Shaping a minibinder against a Paraglaciecola carrier domain

A methionine on a target helix, one turn from a glutamate, gave this site its character: an oily side chain beside an acidic one. The target was a carrier domain-containing protein from Paraglaciecola, and the binder was a 93-residue minibinder that faced it with two helices.

Target sequence: MTHDEIQSLVFAALELTNQSREDDAQVPISPETALFGKQGHLDSMGLVALLIDIEDMLLDQDIQVSLSDERAMSAANSPFKNVSSLVEHIDKLLSGE

Starting binder: SLIEYLRRQIALLDEAEAEADRAVKALMAAHAKKGRELEEALEEGEDEEEVEEERKRSYAAFQARARKIKKPVDERNRERRALRRRLREEERR

Backbone model:
């Protein structure tokens, strides 16, 4: 998958997240959007739910990846800080894992 | 009254959400702790293949538990949103 395809998939997952959110609590959909952390739009449940949705979308394309692998969860530089870092993480997993 | 009924239903959903939030936080903490233990095992000389098999089992368990929590949360969030809309309509009467 290309970077743009991965980014579009992450955007689609954020659209699903927004379907269950109040009108005043929508997550902005952009490459710079903060996801998890002090400036992030997602709490712990929101992050886990987003990752599950992305894994499901990839599985629908016969691609199996582990986005919430315990190594990523314990990494000093979490890939879940924003959309851009998440897209890069997915790209790395698809390229070399 | 209808307003009291709607408020009670929303409060029950809020309580269930708080339980789910606690469960996810505990799950994430346990998952991260397991990751640190597996790294320590590698540093202590445990076989890399055995550690990787344990990592796969740990991930599968994490995913299974997370999916069990996620499905009702999504359903409750949609229901809460609908109830709050209905409550706002009744309060404007």
């Amino acid at each position: 998958m290309t970077h743009d395809e991965i980014q579009s998939l992450v955007f689609a997952a954020l659209e699903l997240t927004n379907q269950s959110r109040e009108d005043d609590a929508q997550v902005p959909i952009s490459p710079e959007t903060a996801l998890f952390g002090k400036q992030g739009h997602l709490d712990s449940m929101g992050l886990v739910a987003l990752l599950i949705d992305i894994e499901d979308m990839l599985l629908d394309q016969d691609i199996q990846v582990s986005l919430s692998d315990e190594r990523a969860m314990s990494a000093a530089n979490s890939p879940f800080k924003n959309v851009s870092s998440l897209v890069e993480h997915i790209d790395k997993l698809l390229s070399g894992e | 009254s209808l307003i009291e009924y709607l408020r009670r239903q929303i409060a029950l959903l809020d309580e269930a959400e708080a339980e789910a939030d606690r469960a996810v936080k505990a799950l994430m903490a346990a998952h991260a702790k397991k990751g640190r233990e597996l790294e320590e095992a590698l540093e202590e000389g445990e076989d890399e293949e055995e550690v990787e098999e344990e990592r796969k089992r740990s991930y599968a368990a994490f995913q299974a538990r997370a999916r069990k929590i996620k499905k009702p949360v999504d359903e409750r969030n949609r229901e809460r949103r609908a109830l709050r809309r209905r409550l706002r309509e009744e309060e404007r009467r």

Every structure and binding outcome here came from prediction, with nothing measured. Each candidate carried mutations in the baseline, the best binder so far.

The first candidate, A32L, ranked higher for predicted binding than the starting design. On binder helix 1, the alanine had only grazed target S74, whereas leucine lay against target E70, M73 and S74. The longer hydrophobic side chain probably filled space that alanine left open. A32L was kept.

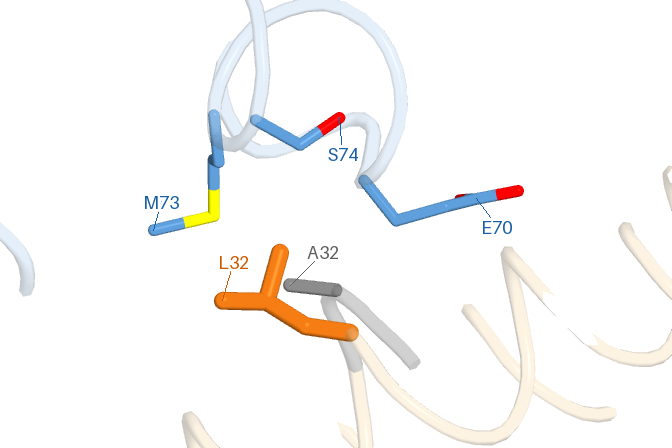
A32L, with the old side chain in gray, the new one in orange, and target E70, M73 and S74 in blue. Each close-up shows one of several predicted models, with close polar atoms joined by dashes; only those that persist from model to model count as bonds in the text.

With Y59K adopted on helix 2, the target was predicted to be held more tightly. Tyrosine had rested on the target loop at S66, S68 and D69, hydrogen bonding to target E55 and the S68 backbone. Lysine instead formed a salt bridge with D69, which apparently outweighed those losses and the nearby positive charge of target R71. Y59K joined the baseline.

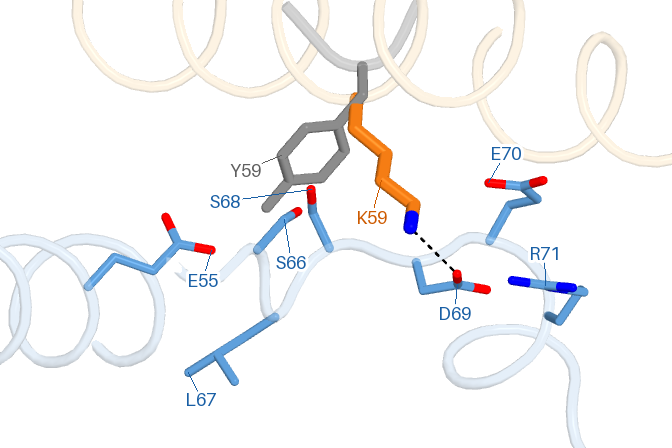
Y59K beside target E55, S66, S68, D69 and R71.

Swapping in K25A left an equally good predicted binder. Lysine and alanine alike only brushed target S44 from helix 1, so there seemed little to lose. The baseline stayed as it was.

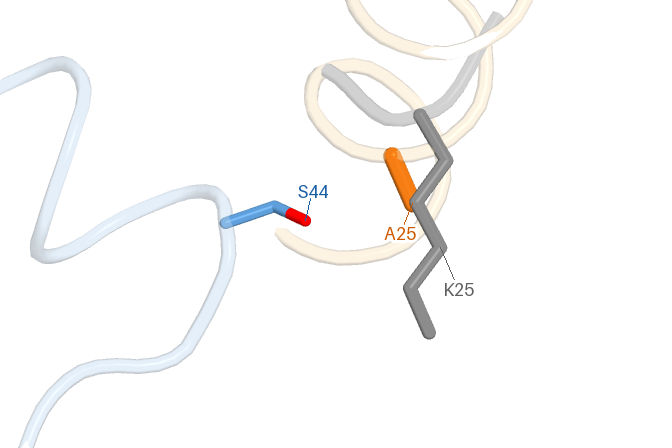
K25A beside target S44.

As for K71A, it was modelled to bind just like the baseline. Neither side chain at this helix 2 position made lasting contact with the target, and the mutation was set aside.

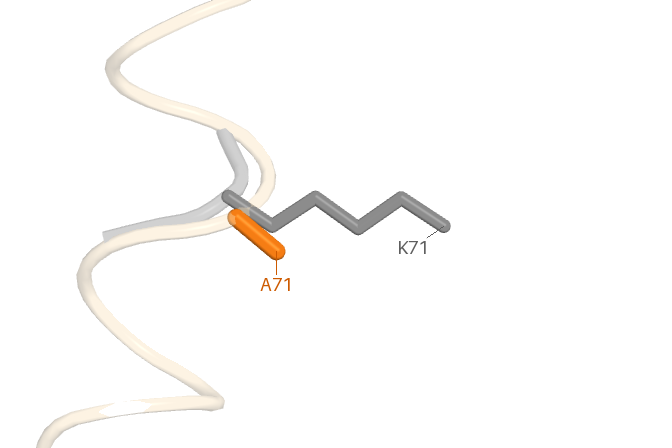
K71A, with no target residue near enough to draw.

The N77S candidate was expected to bind just as tightly as the baseline. On helix 2, serine sat against target S20 as asparagine had, one small polar residue standing in for another. It was not retained.

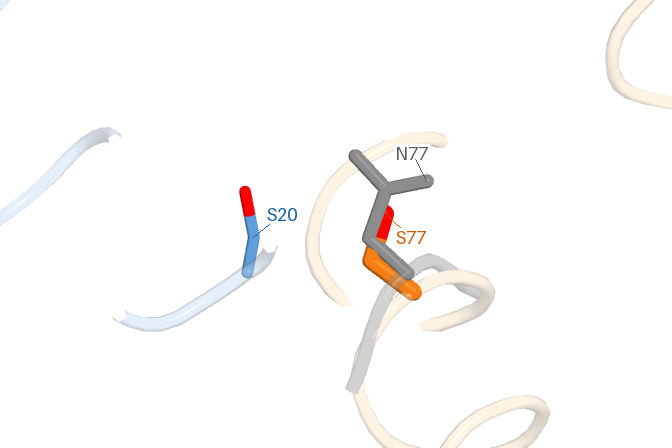
N77S beside target S20.

Compared with the baseline, G35Y ranked lower for predicted binding. The helix 1 glycine had scarcely reached target E70, while tyrosine pressed against target E70 and R71. However, binder L32 lost its contacts with target E70 and M73, and binder R55 its packing against R71. The ring probably crowded useful neighbours, so glycine stayed.

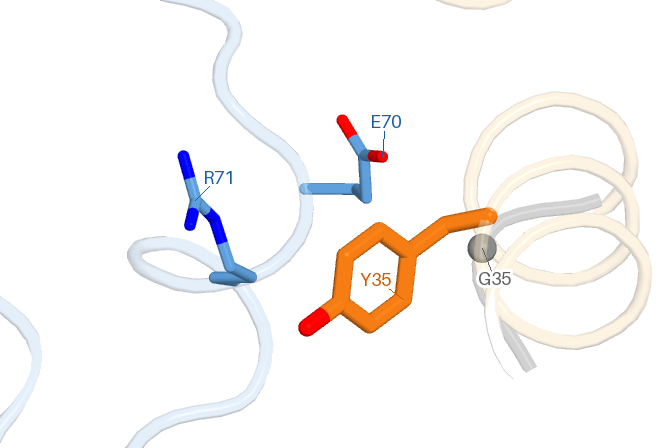
G35Y beside target E70 and R71.

With R81D in place, the predicted hold on the target was equally tight. The arginine, late in helix 2, had hydrogen bonded to the backbone of target Q19 and paired with target D23. Aspartate merely skimmed target Q19 and S20, suggesting that these peripheral polar contacts were worth little. The baseline was unchanged.

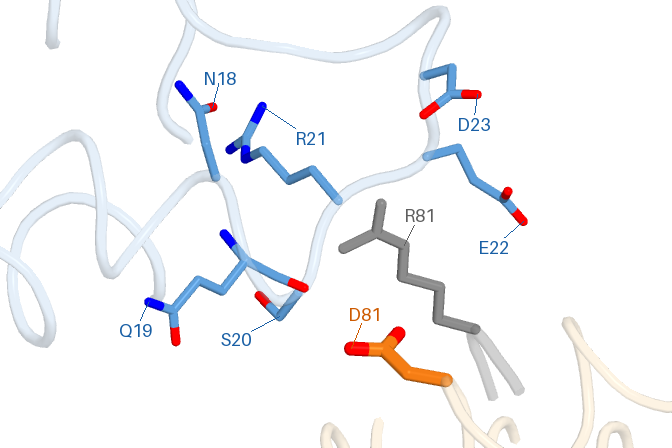
R81D beside the target stretch from N18 to D23.

Introducing K59Y+R78L gave an equally good binder by prediction. Tyrosine exchanged the salt bridge to target D69 for hydrogen bonds to target E55, S68 and the loop backbone. Further along helix 2, leucine met target S20, where arginine had made no steady contact. It may have offset the loss of lysine, but R78L was never tried alone. Neither mutation was kept.

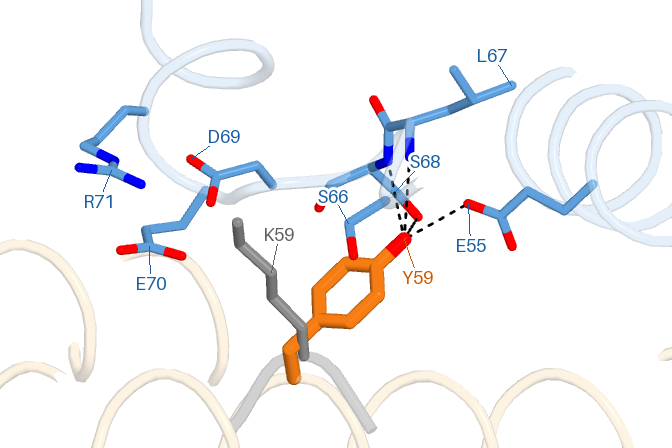
K59Y beside target E55 and the stretch from S66 to R71.

In the case of A66L, computed binding was far looser. The helix 2 alanine had lightly touched target V48 and I52, and with leucine the complex could not be modelled with confidence. Although those hydrophobic residues would suit leucine chemically, there was probably no room for it. Alanine stayed.

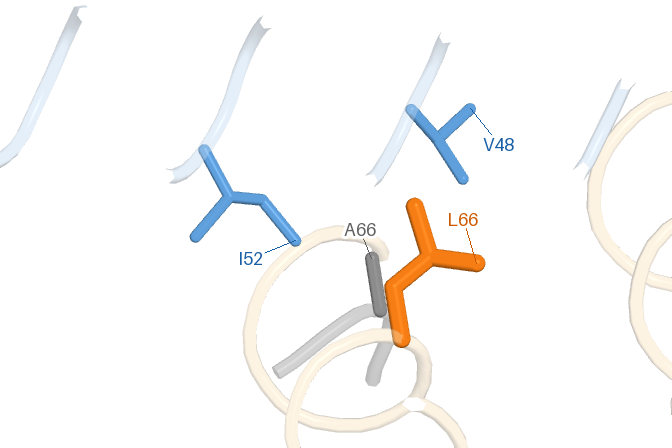
A66L beside target V48 and I52.

N77R was expected to bind as tightly as the baseline. Arginine preserved asparagine's contact with target S20, and binder R80 gained a salt bridge to target E22 without evident benefit. The mutation was not carried forward.

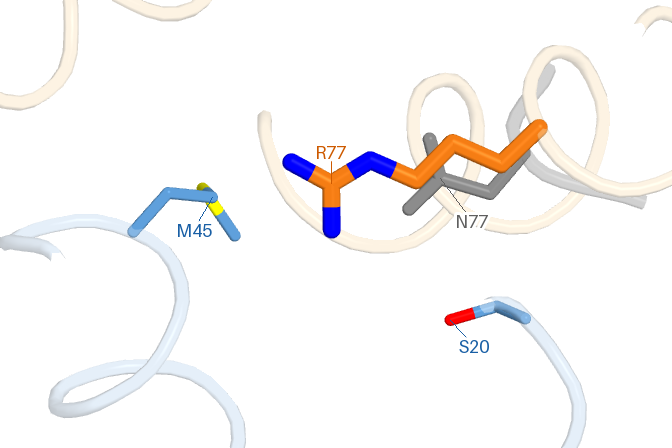
N77R beside target S20 and M45.

Set against the baseline, K25A+H31Y ranked far higher for predicted binding. On helix 1, histidine had touched target E70 and hydrogen bonded to the backbone of target S68. Tyrosine kept these interactions, added hydrogen bonds to the backbone and side chain of E70, and leaned on target M73. Binder position 25 still only grazed target S44. Because K25A alone had been neutral, the gain most likely came from tyrosine, whose ring and hydroxyl suited this partly oily, partly polar patch. Both mutations entered the baseline.

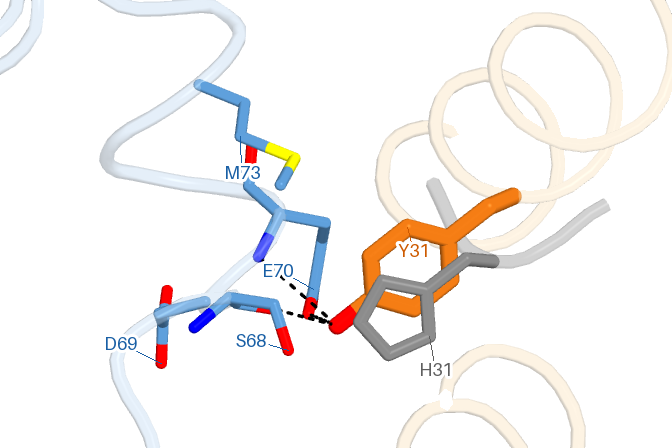
H31Y beside target S68, D69, E70 and M73.

With K59Y made on this new baseline, the target was predicted to be held more weakly. Tyrosine hydrogen bonded to target E55 and lay along target S66 and S68, but gave up the salt bridge to target D69. Binder F62 also lost target M73, and binder Q63 its hydrogen bond to S66. Lysine, which seemed to suit both the acidic loop and its own neighbours, stayed.

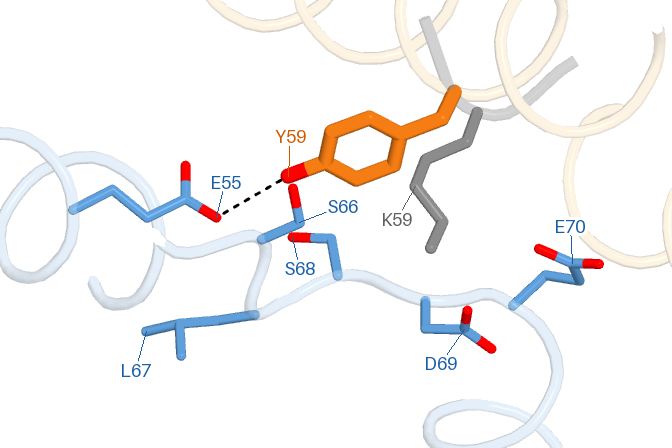
K59Y beside target E55, S66, S68 and D69.

Substituting D74E left a weaker predicted binder. Both acids on helix 2 sat near the like charge of target D53. The longer glutamate may have aggravated that repulsion, although binder R67 also lost a salt bridge to target E55, leaving the cause uncertain. The mutation was dropped.

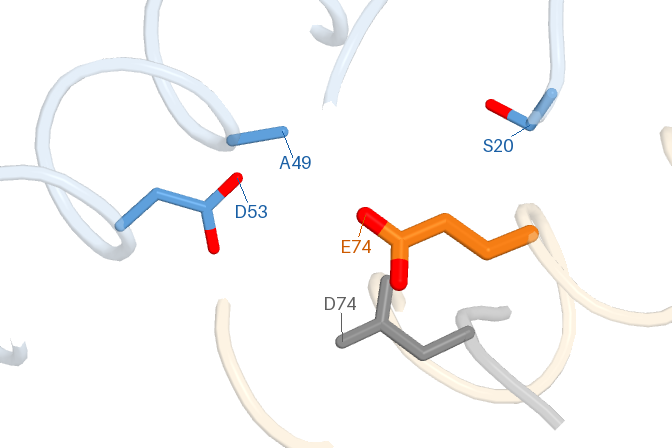
D74E beside target S20, A49 and D53.

For K59Y+Q63T, modelled binding was far looser. Tyrosine again traded the salt bridge with target D69 for a hydrogen bond to target E55. One turn along helix 2, glutamine had hydrogen bonded to target S66 and S68, while the shorter threonine made no lasting contact. The drop exceeded that of K59Y alone, suggesting that glutamine's reach mattered. Both mutations were discarded.

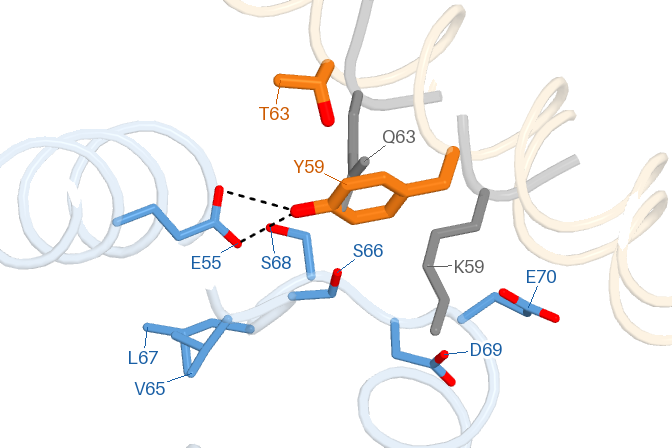
K59Y+Q63T beside target E55, S66, S68 and D69.

The R76E candidate was expected to bind more weakly than the baseline. Neither residue at this helix 2 position steadily touched the target, so direct contacts did not explain the result. Longer-range repulsion from the acidic target was one possibility. Arginine was retained.

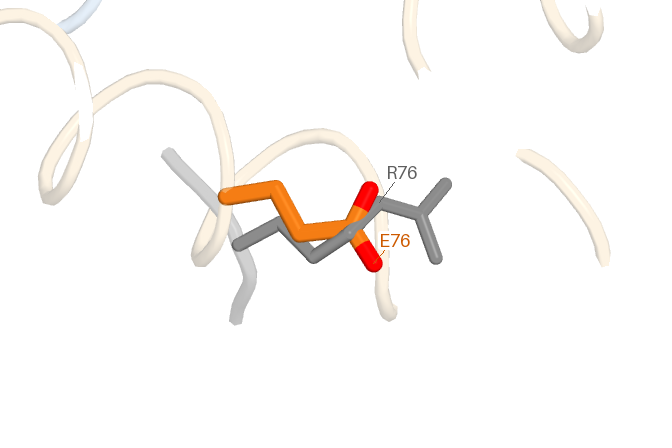
R76E, with no target residue near enough to draw.

Relative to the baseline, K59Y+R84H ranked far lower for predicted binding. Tyrosine once more removed the salt bridge to target D69, and binder F62 came away from target S68 and M73. Near the end of helix 2, histidine still touched target E22 but replaced arginine's salt bridge with a hydrogen bond. Losing that charge pair plausibly deepened the cost of K59Y, and neither mutation was kept.

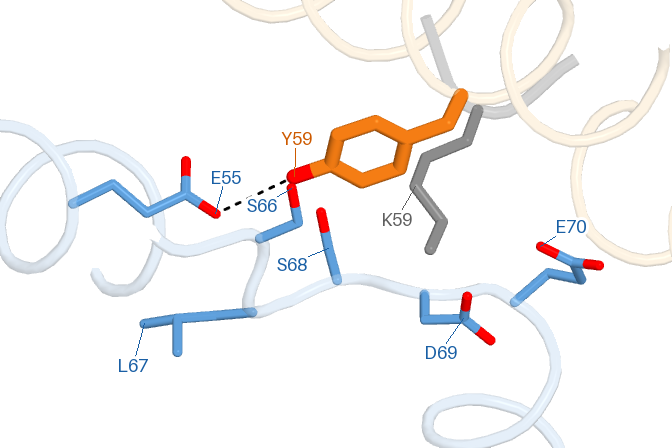
K59Y beside target E55 and the stretch from S66 to E70.

When N77R was tried on the current baseline, the target was predicted to be held far more weakly. Arginine lay against target S20 just as asparagine did, so the contacts offered no explanation. The same mutation had been neutral before K25A+H31Y, a reminder that an outcome need not transfer between backgrounds. Asparagine stayed.

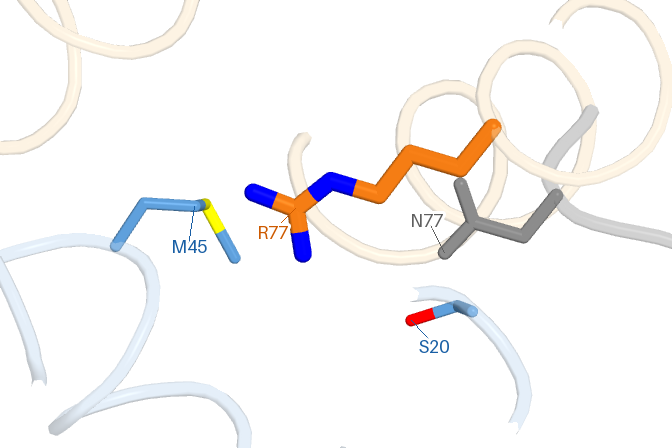
N77R beside target S20 and M45.

The best design overall was K25A+H31Y+A32L+Y59K. It ranked far above the start for predicted binding, and its interface was modelled with confidence.

Final binder: SLIEYLRRQIALLDEAEAEADRAVAALMAAYLKKGRELEEALEEGEDEEEVEEERKRSKAAFQARARKIKKPVDERNRERRALRRRLREEERR

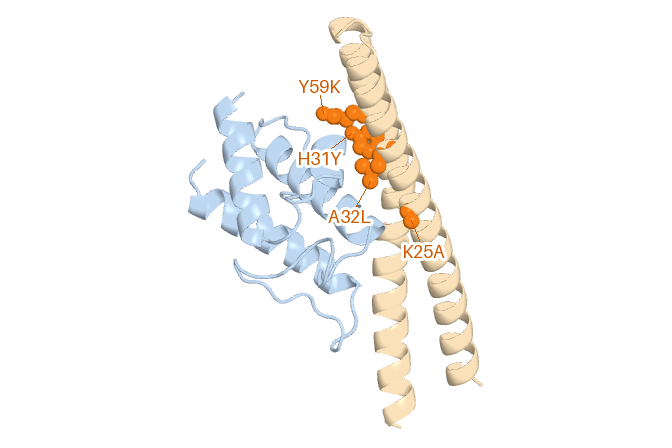
The final complex, with the target in pale blue, the binder in pale orange and the mutated side chains as orange spheres.

Taken together, the predictions favored a binder that covered target E70 and M73 with a hydrogen-bonding aromatic at position 31 and a hydrophobic side chain at 32. Along the adjoining target loop, they favored binder K59 for its charge opposite target D69 and, probably, binder Q63 for its polar reach to target S66 and S68. Binder V24, M28, F62 and V73 supplied further nonpolar packing, while binder R55, R67, K70 and R84 paired with target acids, though none of these was tested alone.

The predictions argued against bulk at binder G35 and A66, glutamate at 74 or 76, and, in the final background, tyrosine at 59 or arginine at 77. Binder positions 25, 71 and 81 tolerated the changes tried. The favored surface had snug packing on the target's methionines, positive charges facing its acids, and small residues where space appeared tight.